Mutating a helical minibinder against a Fido domain protein

The target is a Fido domain-containing protein from Bacillota, and the sequence used here may be just one domain of it: MRFLTVEEVLYIHFQVIDRFGGLHGVRDNGGLESAVARPQATVFGNDAYPTVIEKASSMLHSLILNHPFQDGNKRTAFAAMGLFLQLNGISITGVHREIEDFVVRIAEEHLSLETIADWLLSHTNDSYFKE

The starting design is an 85-residue minibinder: MSLKEQVKKRLKTRAKKHRKASESILKDLENEDYDSAADKLAKAFGEEIADKLRAVVNSDLSPEEKKKKYEDGKQELKIFIDYDR

Folding the sequences together gives this model.
């Protein structure tokens, strides 16, 4: 399984700001590091988020709610989660408007991991679930 | 049960109260209330993780080895609590 590094998420942030505008920069470095590490969290030596979908949900949740960047947090969070899924053989489906609306809902409504993962299950090619 | 159904079941177990559940589990572990901690782990993280704690409790490990595993688990929960800021 391929995990993103903090440096890779920073690279995504710079690209998001270059494309869409706003201020570059990390507002909360601990919040960034914590969000990027979350997919690898363990409890009693077991993965807290065993599947790729659960891991992606955890990172998306923390990147949005920890708000680690000056600007572009929502776009960076979704792009990072999308790259993570793609590197692990899963593609996001759906229209850009639906994606943007969902990411806004995560932040505004403080959506649970259950709701985020359920949305991802509905909006991905679930190649891990074939067989 | 399909993998998709297993994921949905685990996520229902991981209700939006992860932070509060983790704090309560940590308190149980500090008080050596392992049955309560395991039940809360099952509800918050799923039976597989709860069964890992139960296995340590019921194992032939020395008291010192058990203590190390309990301390490792408590440290992991403290780190986990910090994720949901």
């Amino acid at each position: 399984m391929r995990f993103l590094t903090v440096e890779e998420v920073l690279y995504i942030h710079f690209q998001v700001i270059d494309r869409f505008g706003g201020l570059h920069g990390v507002r909360d470095n601990g919040g960034l590091e914590s969000a990027v590490a979350r997919p690898q969290a363990t409890v009693f030596g077991n993965d807290a988020y065993p599947t790729v979908i659960e891991k992606a949900s955890s990172m998306l949740h923390s990147l949005i709610l920890n708000h680690p960047f000056q600007d572009g947090n929502k776009r960076t969070a979704f792009a990072a989660m999308g790259l993570f899924l793609q590197l692990n053989g899963i593609s996001i489906t759906g229209v850009h408007r639906e994606i943007e609306d969902f990411v806004v809902r995560i932040a505004e409504e403080h959506l649970s991991l259950e709701t985020i993962a359920d949305w991802l299950l509905s909006h991905t090619n679930d190649s891990y679930f074939k067989e | 049960m399909s993998l998709k159904e297993q994921v949905k079941k685990r996520l229902k177990t991981r209700a939006k109260k992860h932070r509060k559940a983790s704090e309560s589990i940590l308190k149980d572990l500090e008080n050596e209330d392992y049955d309560s901690a395991a039940d809360k782990l099952a509800k918050a993280f799923g039976e597989e993780i709860a069964d890992k704690l139960r296995a340590v409790v019921n194992s032939d490990l020395s008291p010192e080895e058990k203590k190390k595993k309990y301390e490792d688990g408590k440290q992991e929960l403290k780190i986990f609590i910090d994720y949901d800021r």

All structures and outcomes here come from computation, and none has been measured in an experiment.

The binder's first helix lies against a helical face of the target, pairing R10 and R14 with target E54, K8 with target D118, and K4 with target D126. Side chains from all four binder helices gather around a target loop carrying V43 and F44, and the end of helix 4 reaches target S34 and R38. Each variant is made from the best design so far, the incumbent, and compared with it.

Variant 1. R85E reverses the charge of the binder's last residue, which forms a salt bridge with target D28. Predicted affinity decreases. The variant cannot be placed on the target with confidence, so its contacts are unknown, but repulsion between the new glutamate and that aspartate is a plausible cause.

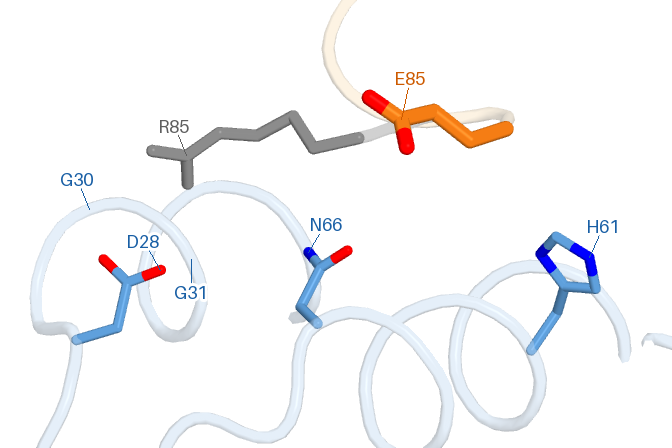
R85E near target D28, H61 and N66, overlaid on the earlier pose, with the old side chain gray, the new one orange and target residues blue. Throughout, dashed lines are the polar contacts of just the one model drawn; the text follows the consensus of the predictions, so the two can differ.

Variant 2. R10N/Y83Q/R85L replaces the arginines paired with target E54 and D28, along with a helix 4 tyrosine resting on target S34, A37, R38 and A41. It comes out behind in the prediction, with no reliable binding geometry. Losing two positive charges and an aromatic ring could all matter, and their effects cannot be separated.

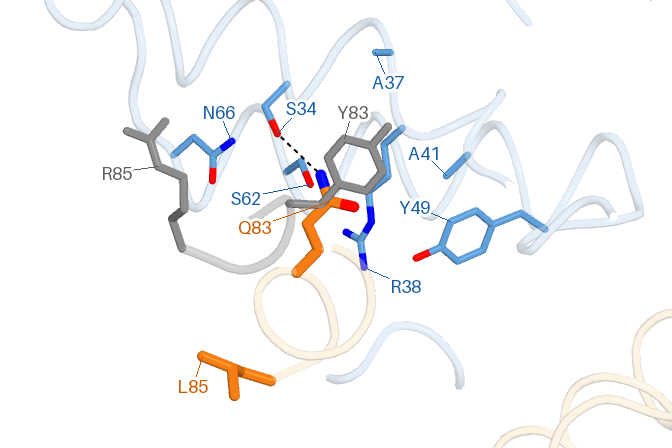
Y83Q and R85L with target S34, A37, R38 and A41.

Variant 3. D84N neutralizes a helix 4 aspartate that just grazes target H61. The variant ranks worse. Its placement is uncertain, and so faint an original contact does not explain the result.

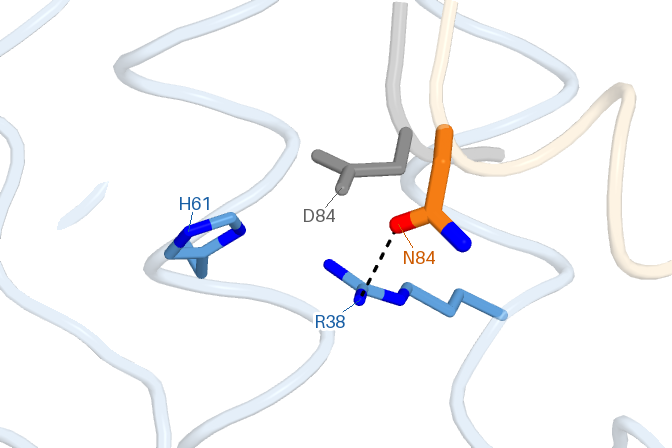
D84N with target R38 and H61.

Variant 4. L11I reshapes a helix 1 side chain lying against target E54, E114 and A117. The mutation is predicted to weaken binding, and no dependable pose emerges. Isoleucine branches closer to the backbone than leucine, which may fit poorly in the starting arrangement.

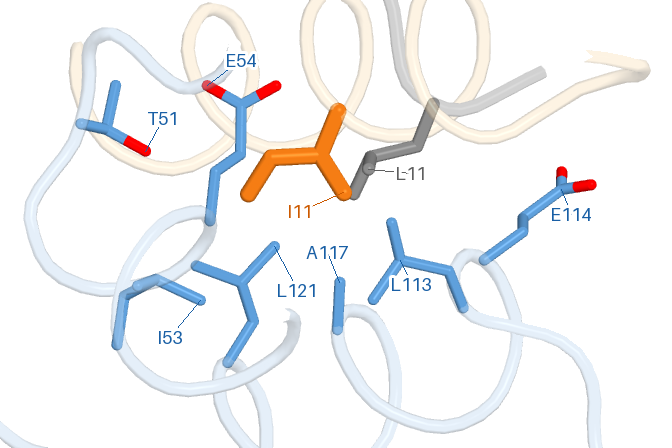
L11I with target E54, E114, A117 and L121.

Variant 5. L11F puts an aromatic ring at the same spot beside target E54, E114 and A117. Predicted affinity decreases. The ring may be too bulky here, though there is no trustworthy model of the complex to check.

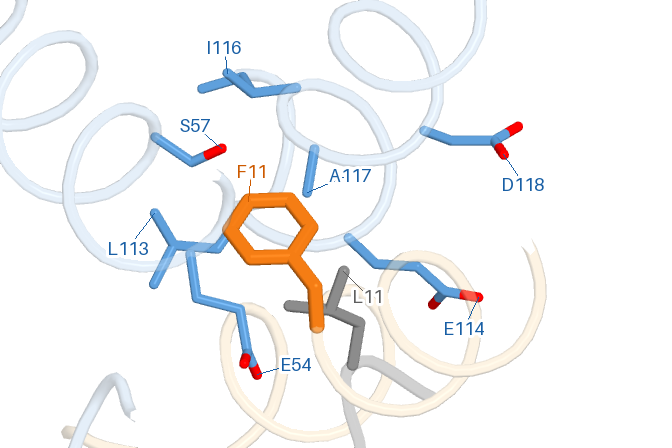
L11F, overlaid on the earlier pose, with target E54, E114 and A117.

Variant 6. K12R keeps the positive charge of a helix 1 residue that touches target E114. This variant comes out behind in the prediction. Its position on the target is unresolved, leaving the cost of this conservative swap unexplained.

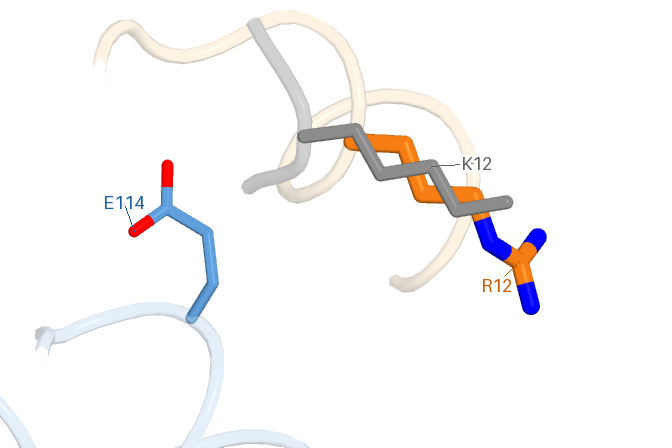
K12R with target E114.

Variant 7. L11I/A15L/D84N combines two earlier mutations, beside target E54 and H61 respectively, with a larger side chain at binder A15, which has no consistent target contact. Predicted affinity increases greatly, and this variant becomes the incumbent. On helix 1, L15 nestles among target Y49, E54, L113 and E114, while I11 meets target T51, E54 and L121. Binder N84 hydrogen bonds to target R38. Elsewhere, binder K8 gains a hydrogen bond to target S122, and binder R10 loses its salt bridge. The added leucine probably fills unused space and reseats the helix, which could explain why two individually unfavorable mutations are now accommodated. This comparison alone cannot divide the credit.

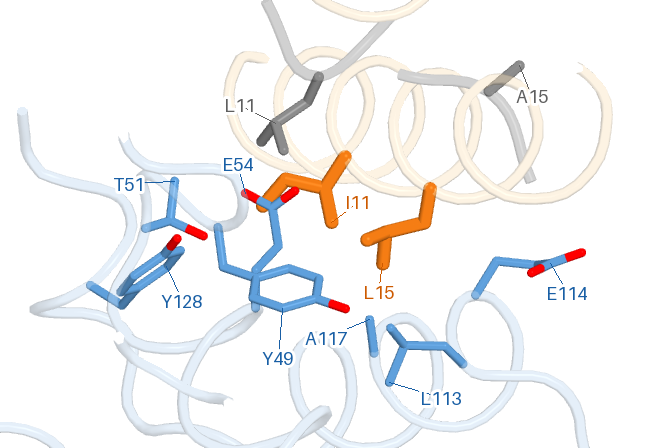
L11I and A15L, with the two binders overlaid, near target Y49, T51, E54, L113 and E114.

Variant 8. Y83Q, on its own, removes the ring that lies on target S34, R38 and A41. The variant ranks far worse. Q83 hydrogen bonds to target S34 and, through its backbone, to R38, but loses touch with A41, and several contacts elsewhere disappear. New hydrogen bonds apparently do not make up for a broad aromatic surface.

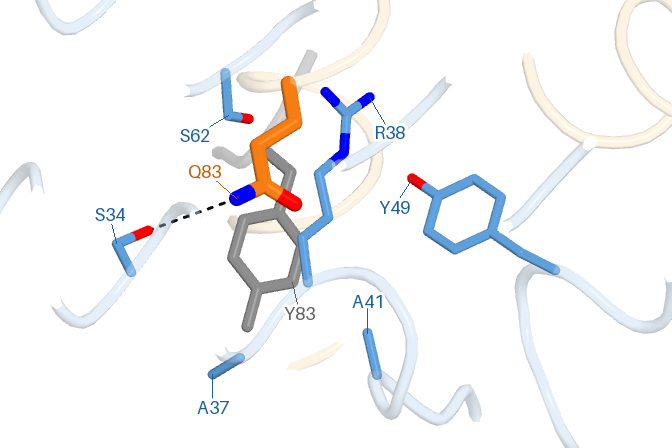
Y83Q with target S34, R38 and A41.

Variant 9. L29V shortens a helix 1 leucine in contact with target F44. It is predicted to weaken binding substantially. Valine hardly reaches the ring, and binder L53 loses its contact with it too. The hydrophobic pocket around target F44 seems sensitive to even one missing carbon.

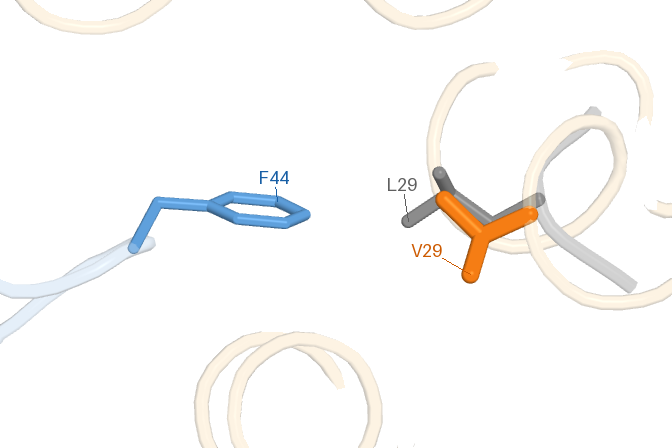
L29V with target F44.

Variant 10. V7G/R14Q/Y83Q changes a valine against target F129, an arginine that touches target P50 and pairs with E54, and the tyrosine beside target R38. Predicted affinity decreases sharply, and the binder has no well-defined placement. Y83Q is already costly alone, while losing a salt bridge and putting flexible glycine in a helix may add to the damage.

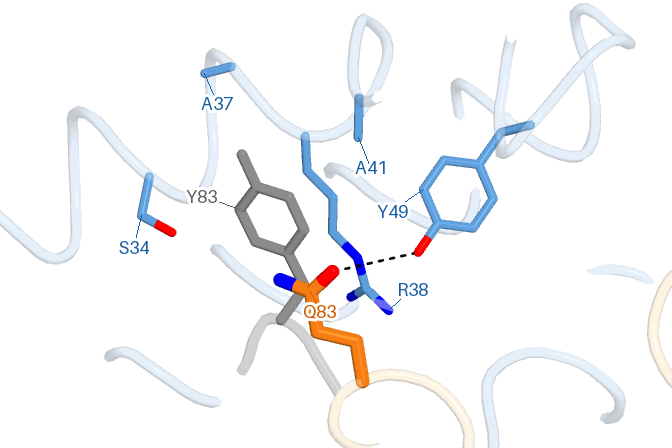
Y83Q with target S34, A37, R38, A41 and Y49.

Variant 11. H18R lengthens a helix 1 residue that only brushes target A48. It comes out ahead in the prediction and is carried forward. R18 hydrogen bonds to the backbone of target D47 and A48, and binder Y83 gains a bond to the backbone of target S34. Arginine's reach and multiple hydrogen bond donors likely let it engage loop carbonyls that histidine cannot.

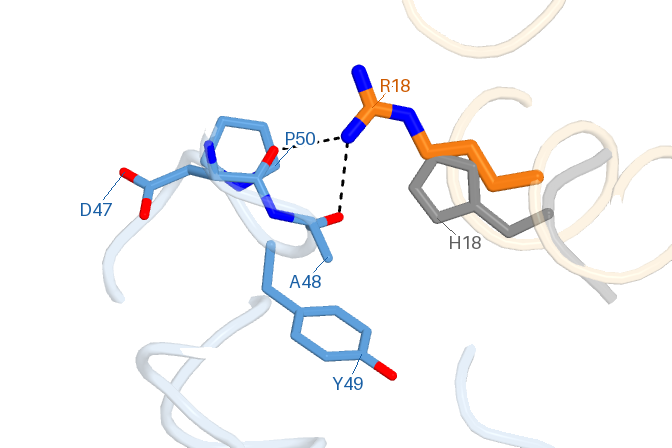
H18R with target D47, A48, Y49 and P50.

Variant 12. K4L/K8S/N84L replaces a lysine against target F129, a lysine engaging target D118, L121 and S122, and the asparagine bonded to target R38. The result ranks far worse. L4 finds target L121, but S8 holds only a hydrogen bond to target D118, and L84 scarcely meets target R38. The lost salt bridge and hydrogen bonds are likely causes, though no single mutation can be blamed.

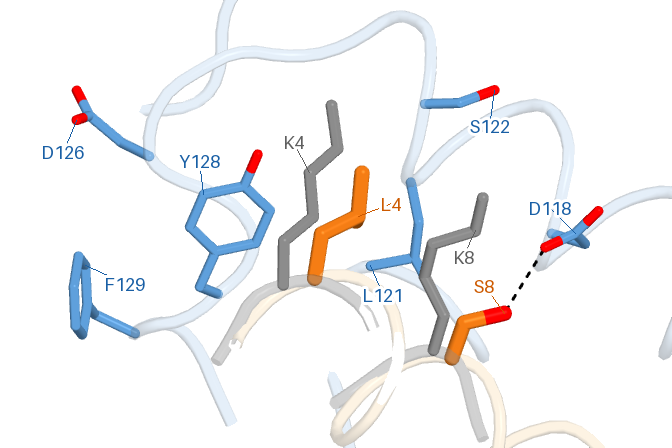
K4L and K8S with target D118, L121, S122 and F129.

Variant 13. V7I/K8Y/F80I alters the valine beside target F129, the lysine paired with target D118, and a helix 4 phenylalanine set against target V43, A48 and Y49. It comes out far behind in the prediction. I7 keeps its partner, while Y8 reaches target Y128 but gives up D118 and S122. I80 gains a backbone hydrogen bond to target R38 and loses target Y49. Together, the new contacts seem a poor trade for the charge pair and aromatic packing.

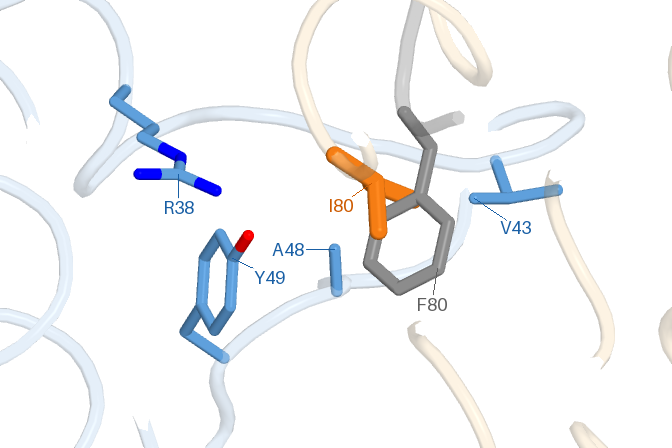
F80I with target R38, V43, A48 and Y49.

Variant 14. K16Q/E48M/K52G changes a helix 1 lysine touching target E114 and two helix 3 residues that hydrogen bond to target N46. Predicted affinity decreases steeply. Q16 keeps its contact and M48 bonds to target N46 through its backbone, but G52 is almost out of reach of the loop. Losing the side-chain bonds may be responsible, and glycine may also loosen helix 3.

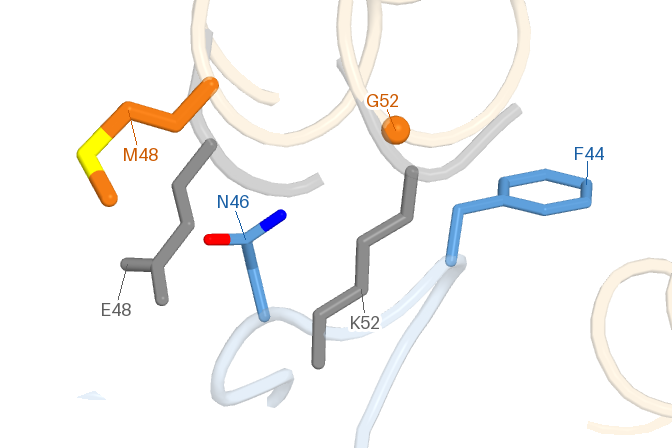
K52G and E48M, with the two binders overlaid, near target F44 and N46.

Variant 15. I49T puts a smaller, polar residue on helix 3, where isoleucine contacts target F44 and N46. The mutation is predicted to strengthen binding and joins the incumbent. T49 rests against target V43 and hydrogen bonds to target N46, while binder K52 gains contact with target F44. With both a methyl and a hydroxyl group, threonine appears well matched to this partly greasy, partly polar stretch of loop.

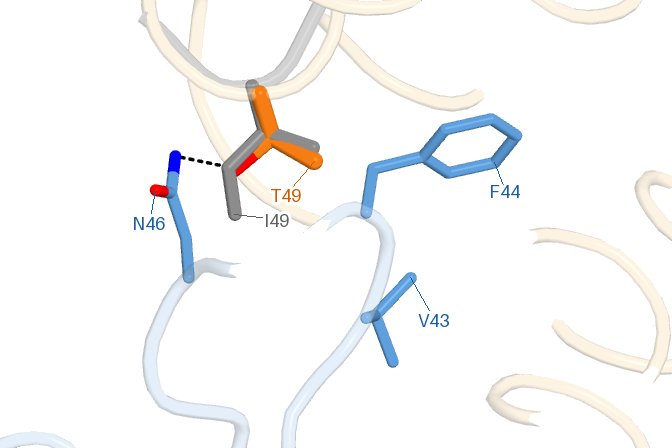
I49T with target V43, F44 and N46.

Variant 16. L15A restores the original alanine where leucine sits among target Y49, E54, L113 and E114. The variant ranks far worse. A15 reaches only target E114, and binder K8 loses its salt bridge to target D118. This reversal isolates position 15 and supports the idea that leucine's bulk contributes much of the gain in variant 7.

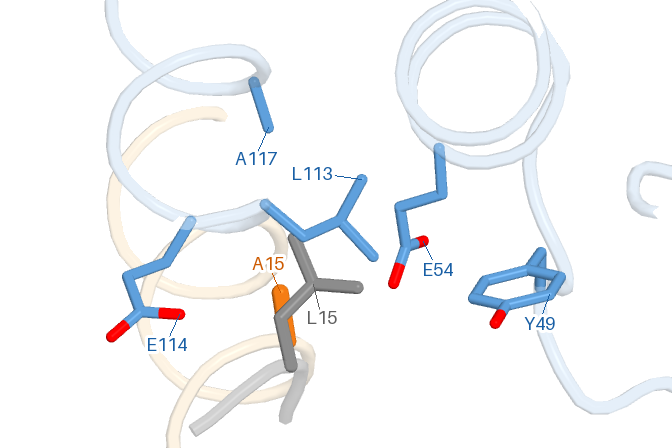
L15A with target Y49, E54, L113 and E114.

Variant 17. F80Y adds a hydroxyl to the ring lying against target V43, A48 and Y49. Predicted affinity is essentially unchanged, so the incumbent keeps phenylalanine. Tyrosine has the same partners, suggesting that the ring does the work and the hydroxyl is merely tolerated.

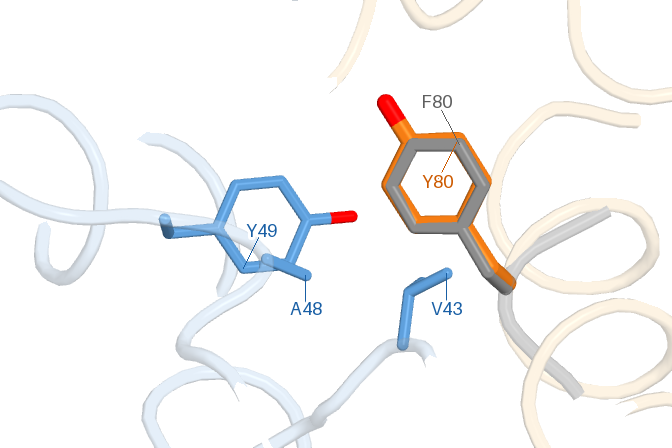
F80Y with target V43, A48 and Y49.

Variant 18. G73D adds an acidic side chain at a helix 4 position that only skims target F44. It ranks about level with the incumbent and is not kept. D73 now contacts that ring, binder K52 trades its packing there for a hydrogen bond to the target backbone, and binder T49 loses target V43. The gains and losses may simply cancel.

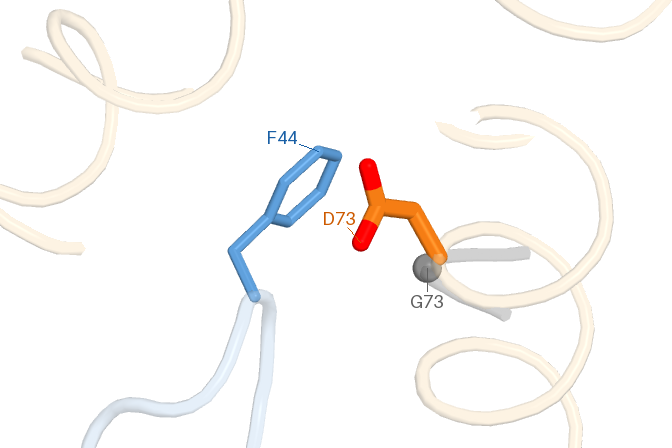
G73D with target F44.

The best design overall is variant 15, which carries L11I/A15L/H18R/I49T/D84N. It ranks far better than the start, and its interface is predicted with confidence. Its sequence is: MSLKEQVKKRIKTRLKKRRKASESILKDLENEDYDSAADKLAKAFGEETADKLRAVVNSDLSPEEKKKKYEDGKQELKIFIDYNR

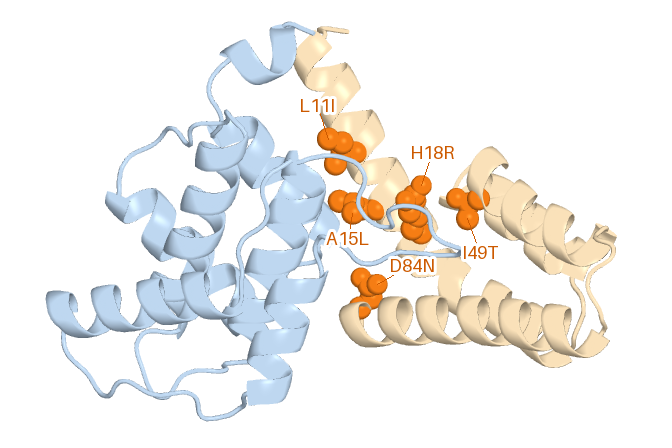
The final complex, with the target pale blue, the binder pale orange and the side chains that differ from the start shown as orange spheres.

Along the target's helical face, the predictions favor hydrophobic bulk bordered by positive charge. The clearest case is binder L15, set among target Y49, E54, L113 and E114, with binder I11 beside it. Binder K8 and K12 pair with target D118, binder R14 with target E54, and binder R19 with target E114, although those charges are not tested one by one. Arginine at binder position 18 extends the interface to the backbone of target D47 and A48.

Around target V43 and F44, the favored design offers a hydrophobic pocket made from binder L29, L41, F45, L53 and L77. Polar groups line its rim, with binder E76 bonding to target T42 and the loop backbone, and binder T49 and K52 to target N46. On helix 4, phenylalanine and tyrosine serve about equally at position 80, while tyrosine is strongly preferred to glutamine at 83.

The predictions argue against shrinking binder L15 or L29, or trading the ring at 83 for hydrogen bonds. Combinations that remove binder K8 or put glycine into a contacting helix also fare poorly. Context matters as well: I11 and N84 are each disfavored alone in the starting binder, yet both belong to the best design alongside L15.